# Designing a nanobody against 5-carboxymethyl-2-hydroxymuconate isomerase

Target, 5-carboxymethyl-2-hydroxymuconate isomerase: MPHLIVEYASDALTAEQIESLLNVVHTAAAATALFDQSHIRVRAIPVEHYLVGGERKPFLHVRCHIHAGRTPEQKGLLSETVLVAVRDEGLPVAVVTVEVVDMDRSSYAKHSH

Starting nanobody, numbered sequentially along the chain: QVQLQESGGGLVQPGGSLRLSCTASESTSRIFVMGWYRQISGKERELVARIFLPGDYTDYSDSVKGRFTITRDNTKNTVYLQMNSLKRGDTAVYYCNAAIMVRGTLQDIWGQGTQVTVSS

All structures and binding outcomes here came from computer prediction, and none was measured.

1. In the presence of Arg50Leu, predicted binding fell sharply. The binder's Arg50, in CDR2, had only grazed the target's Ala33, yet the mutant had no reliable bound position. So small a contact did not explain the loss, and the starting design remained the running best.

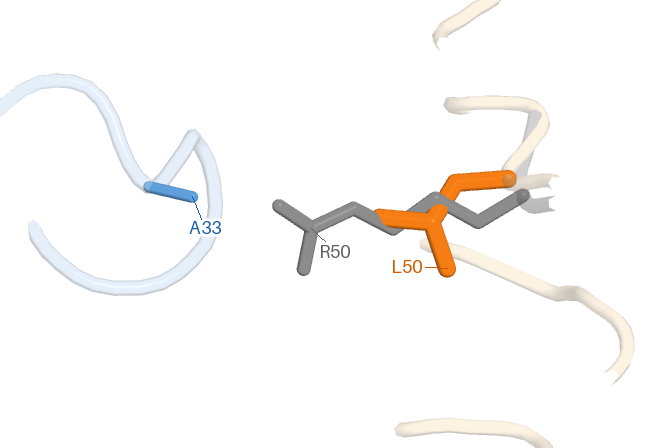
Arg50Leu near the target's Ala33, with the old side chain gray, the new one orange and target residues blue. The close-ups each come from a single predicted structure, whose polar contacts are dashed; the discussion ignores those that don't recur across predictions.

2. With the running best as the baseline, Met101Arg greatly lowered predicted affinity. Met101, in CDR3, had rested on the target's Val24, Thr27, Ala28 and Ala85. Burying a charge in this largely nonpolar patch was probably costly, and no convincing complex emerged.

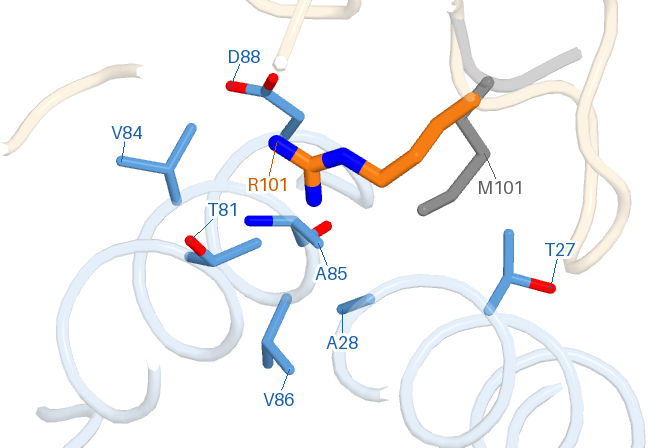
Met101Arg laid onto the earlier design's pose, near target residues including Thr27, Ala28 and Ala85.

3. The Arg30Glu/Phe32His/Tyr57Trp/Thr105Leu mutant, built from the running best, was predicted to be a far weaker binder. In CDR1, Arg30 had formed a salt bridge with the target's Asp88, and Phe32 had covered its Thr81, Val84 and Ala85. Glutamate may have repelled Asp88, and histidine offered less nonpolar surface. With the mutant's placement uncertain, no single change could be blamed.

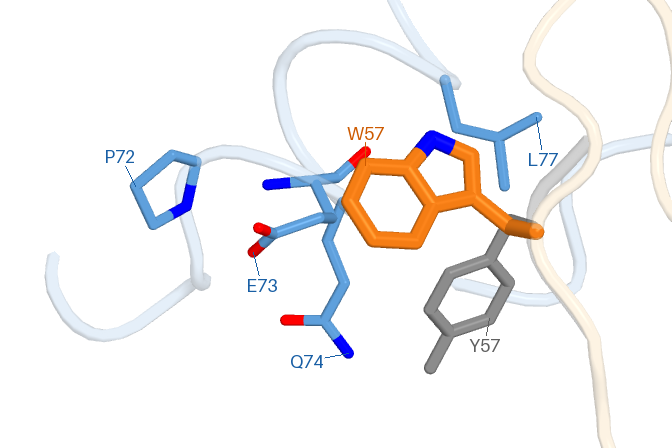
Tyr57Trp laid onto the earlier design's pose, beside the target's Pro72, Glu73, Gln74 and Leu77.

4. Introduced into the running best, Phe32Trp/Phe52Asp/Gly55Pro/Leu106Phe produced a large loss in modelled binding and left no dependable pose. Phe52 had lain against the target's Thr32 and Leu77, an unlikely home for a charged aspartate. Larger rings at binder positions 32 and 106 may also have crowded the interface, while proline could have strained CDR2.

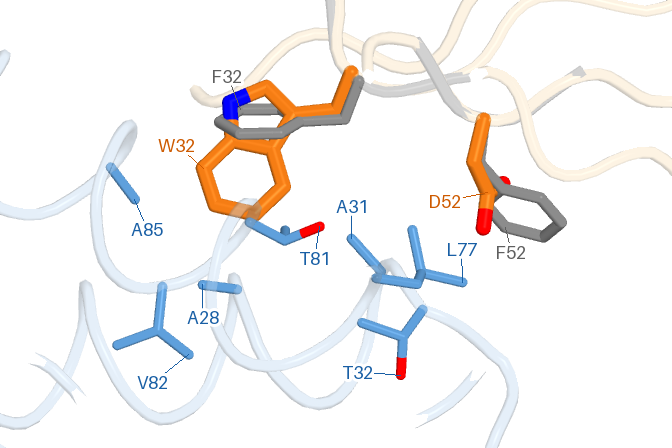
Phe32Trp and Phe52Asp laid onto the earlier design's pose, near target residues including Thr32, Leu77 and Thr81.

5. In silico, Phe52Ile lowered affinity for the target, so phenylalanine stayed. Isoleucine still reached the target's Thr32 and Leu77, so lost partners did not account for the drop. A flat ring perhaps fitted this surface better than a branched chain.

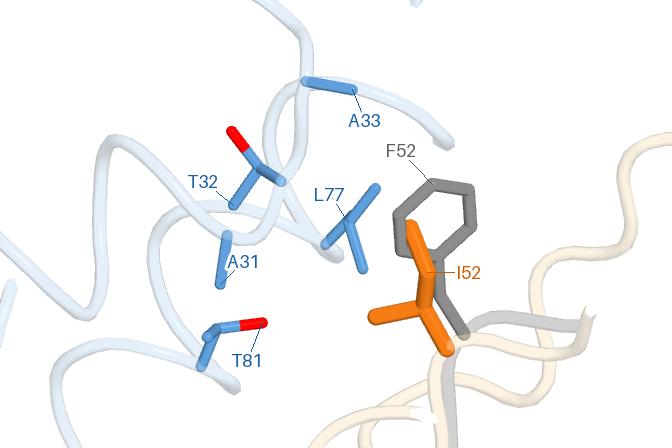
Phe52Ile among the target's Ala31, Thr32, Ala33, Leu77 and Thr81.

6. With Thr105Leu/Asp108Gln in place, modelled binding appeared enhanced, and this mutant became the running best. Both changes lay in CDR3. Leu105 merely brushed the target's Thr27, as threonine had, and neither residue at binder position 108 held a steady contact. The contacts left the gain unexplained.

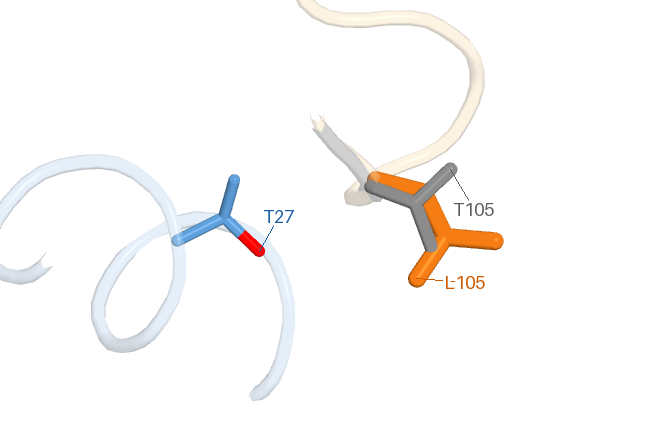
Thr105Leu next to the target's Thr27.

7. Against the new running best, Arg30Val/Met101Leu sharply reduced computed affinity, and the mutant could not be placed reliably. Valine gave up Arg30's salt bridge to the target's Asp88. Leucine kept position 101 nonpolar, but may have fitted the target's Val24, Thr27 and Ala28 less well than flexible methionine. Either change could have been responsible.

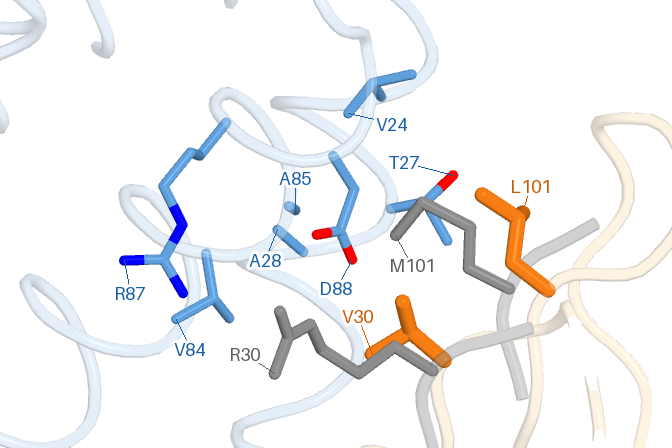
Met101Leu and Arg30Val laid onto the earlier design's pose, near target residues including Val24, Thr27, Val84 and Asp88.

8. Made from the running best, Gly55Phe/Gly104Val was much the weaker binder in the prediction, with no trustworthy pose. In the running best, both glycines made backbone hydrogen bonds, Gly55 to the target's Glu80 and Gly104 to its Thr27. The new side chains may have disturbed these bonds, and neither could supply a polar interaction in return.

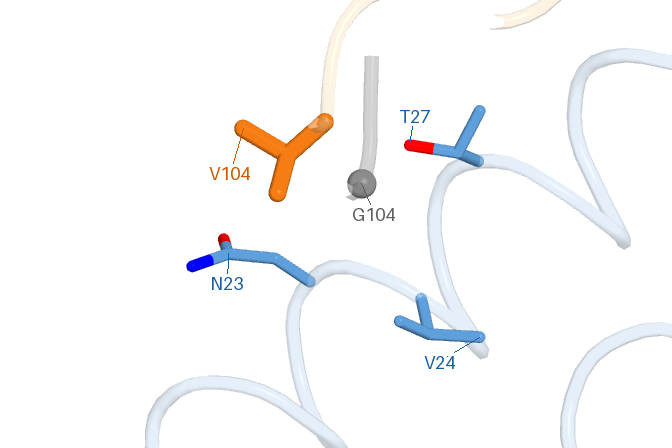
Gly104Val beside the target's Asn23, Val24 and Thr27.

9. Adding Arg30Tyr/Phe52Tyr to the running best caused a steep loss in predicted binding. Phe52 had been nestled against the target's Thr32, Ala33 and Leu77, where an added hydroxyl may have lacked room or a partner. Tyr30 also replaced a salt-bridging arginine with a bulky ring. No clear pose emerged to distinguish these possibilities.

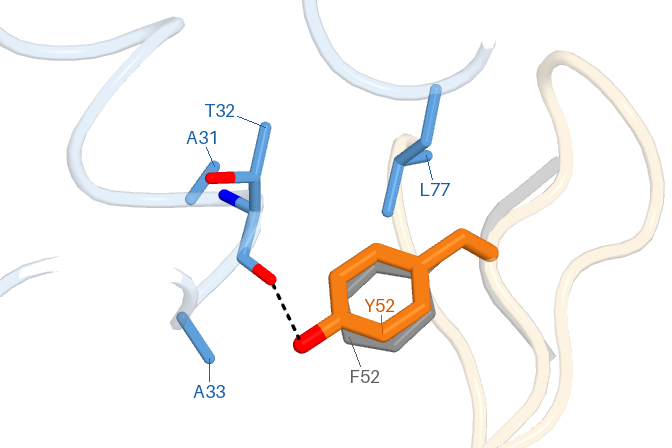
Phe52Tyr near the target's Ala31, Thr32, Ala33 and Leu77.

10. Arg30Lys/Tyr57Phe/Met101Ser/Leu106Arg was expected to lower affinity drastically, and gave no settled complex. The first two changes were conservative, although Tyr57 had lain along the target's Glu73, Gln74 and Leu77, and its hydroxyl may have mattered. The likelier trouble was in CDR3, where serine shrank the nonpolar side chain at 101 and arginine put a charge where Leu106 had met the target's Thr27 and Ala31.

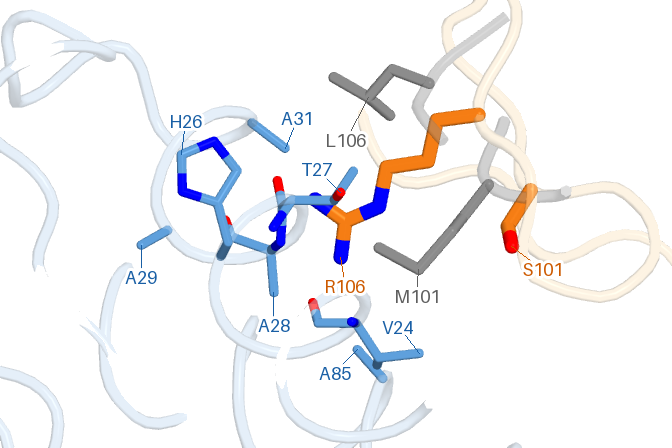
Leu106Arg and Met101Ser laid onto the earlier design's pose, near target residues including Val24, Thr27, Ala28 and Ala31.

11. In the presence of Phe32Tyr/Phe52Ile, computed binding appeared greatly diminished, and the binder's position became uncertain. Ile52 had already been unfavorable alone. Tyrosine may have added to the cost by bringing a hydroxyl to the mostly nonpolar surface of the target's Thr81, Val84 and Ala85.

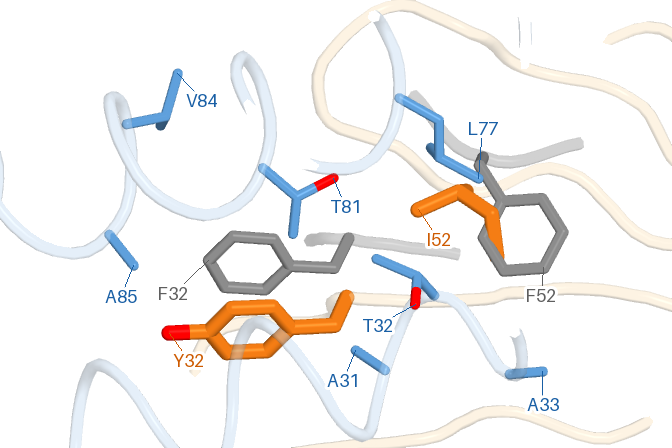
Phe52Ile and Phe32Tyr near target residues including Thr32, Leu77, Thr81, Val84 and Ala85.

12. Relative to the running best, Leu105His/Leu106His lowered predicted affinity by a wide margin and yielded no credible complex. Leu105 had only skimmed the target's Thr27, whereas Leu106 had sat against both Thr27 and Ala31. Losing that nonpolar contact at 106 was a plausible cause, though it was not tested alone.

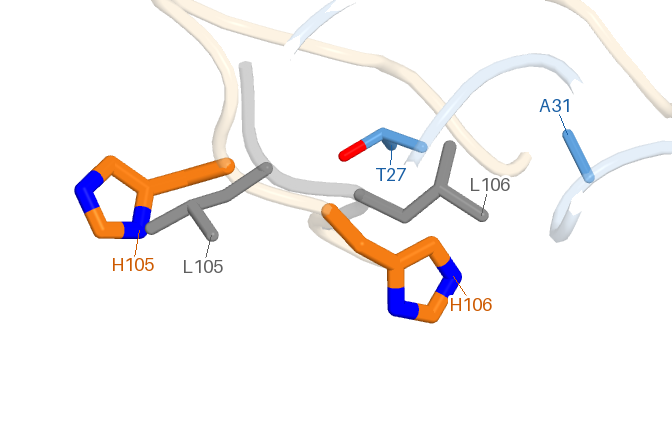
Leu106His and Leu105His laid onto the earlier design's pose, beside the target's Thr27 and Ala31.

13. The Gly55Arg/Gly104His mutant was predicted to be the stronger binder, and it replaced the running best. Arg55 lay along the target's Gly76, Leu77 and Glu80, forming a salt bridge with Glu80 in place of the backbone hydrogen bond. His104 kept the backbone bond to the target's Thr27, leaned on Val24 and added hydrogen bonds to Ser20 and Glu89. The binder's Phe32 also traded contact with Val84 for Ala31. Unlike the changes in mutant 8, both new side chains found polar partners, which probably helped, though their shares of the gain were unknown.

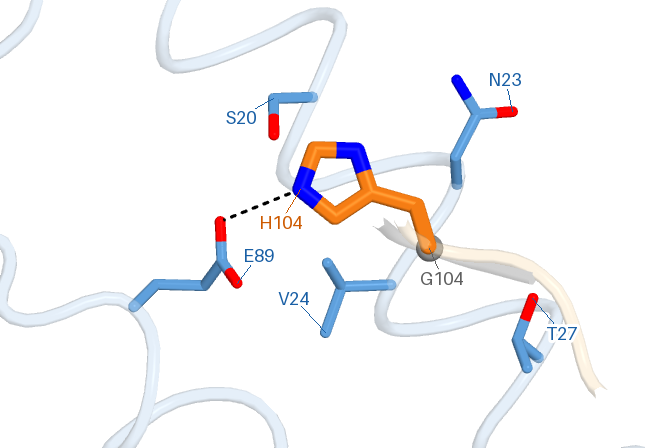
Gly104His among the target's Ser20, Asn23, Val24, Thr27 and Glu89.

14. Introduced into this running best, Arg55Tyr/Tyr57Asn produced a large loss in expected binding, with no reliable pose. Tyrosine could not reproduce the salt bridge to the target's Glu80, and asparagine was probably too small to cover its Glu73, Gln74 and Leu77 as Tyr57 had.

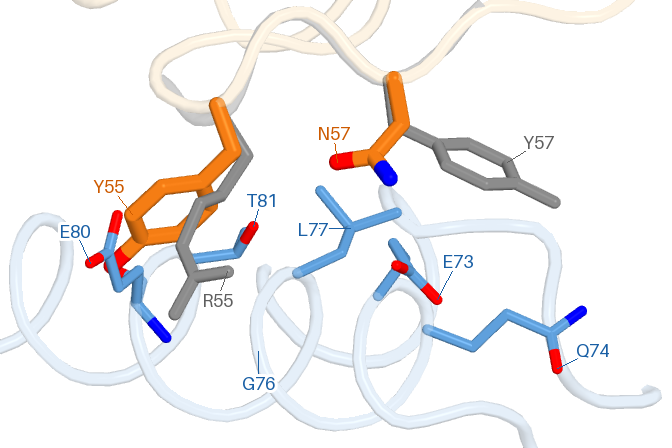
Arg55Tyr and Tyr57Asn laid onto the earlier design's pose, near target residues including Glu73, Gln74, Leu77 and Glu80.

15. In silico, Arg30Leu raised affinity and was carried forward. Arginine had paired with the target's Asp88, but had also sat near its like-charged Arg87. Leucine shed both interactions, kept contact with Val84 and gained Ala85. Elsewhere, the binder's Phe32 picked up the target's Thr27 and Ala28, and Leu106 reached Ala30. Better nonpolar packing and less repulsion seemed to outweigh the salt bridge, so its loss alone was unlikely to explain the earlier mutants at this position.

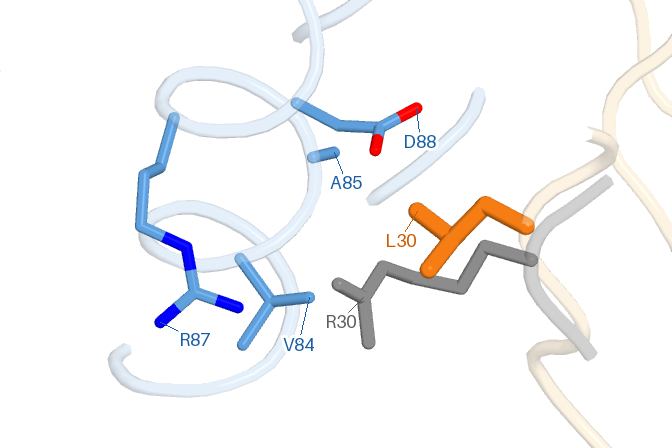
Arg30Leu beside the target's Val84, Ala85, Arg87 and Asp88.

16. With Val33Ala/Phe52His/Asp56Asn/Arg103Asn present, predicted binding appeared enhanced, and all four changes were kept. His52 retained a flat ring against the target's Thr32 and Leu77 but lost its Ala33. The binder's residue 33 no longer brushed the target's Ala31, positions 56 and 103 had no steady contact before or after, and Leu30 gained contact with Asp88. These small shifts did not clearly explain the gain.

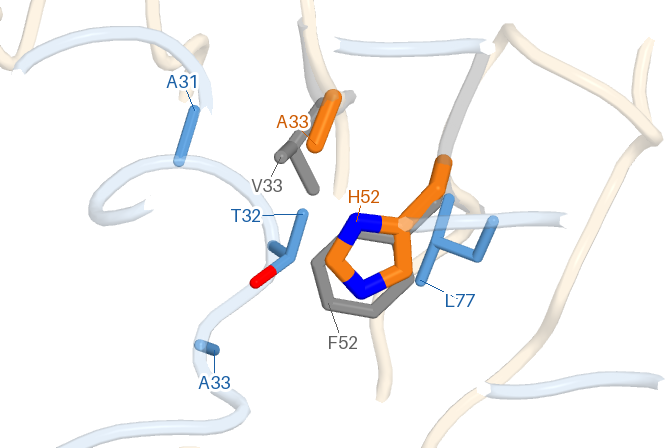
Phe52His and Val33Ala near the target's Ala31, Thr32, Ala33 and Leu77.

Mutant 16 was the best design overall, combining the changes from mutants 6, 13, 15 and 16. Its predicted binding was far better than that of the starting nanobody, and its interface was modelled with confidence.

Final sequence: QVQLQESGGGLVQPGGSLRLSCTASESTSLIFAMGWYRQISGKERELVARIHLPRNYTDYSDSVKGRFTITRDNTKNTVYLQMNSLKRGDTAVYYCNAAIMVNHLLQQIWGQGTQVTVSS

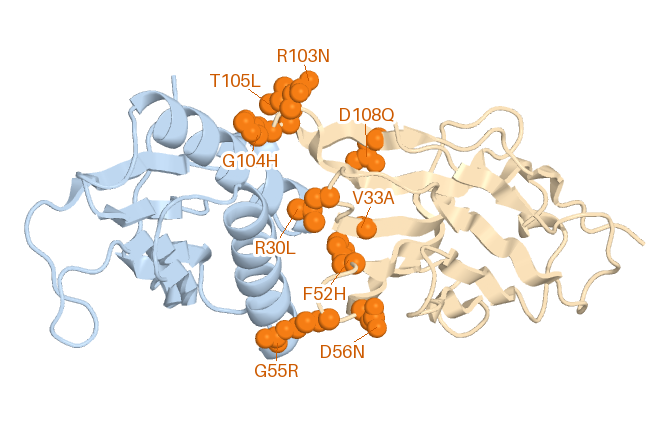
The final complex, with the target pale blue, the binder pale orange and side chains that differ from the start as orange spheres.

For this target, the predictions favored a nonpolar center. The binder's Phe32, Met101 and Leu106 covered the target's helical stretch from Val24 to Ala31, with Phe32 also reaching Thr81 and Ala85. At binder position 30, they preferred leucine to arginine against Val84, Ala85 and Asp88. In CDR2, they favored a flat ring at 52, phenylalanine or histidine, over Thr32 and Leu77, while Pro54 and Tyr57 remained against the helix bearing Glu73 to Thr81.

Polar side chains were favored where the target offered partners. His104 hydrogen-bonded to Glu89 and, through its backbone, to Thr27. Arg55 lay against Gly76 and Glu80, although its salt bridge did not persist in the final model.

The clearest things to avoid, each predicted to weaken binding on its own, were arginine at 101, isoleucine at 52 and leucine in place of Arg50. Replacing Phe32 or Tyr57, putting polar residues at 106 and placing aromatic residues at 55 also looked unfavorable, but these were tried only alongside other changes.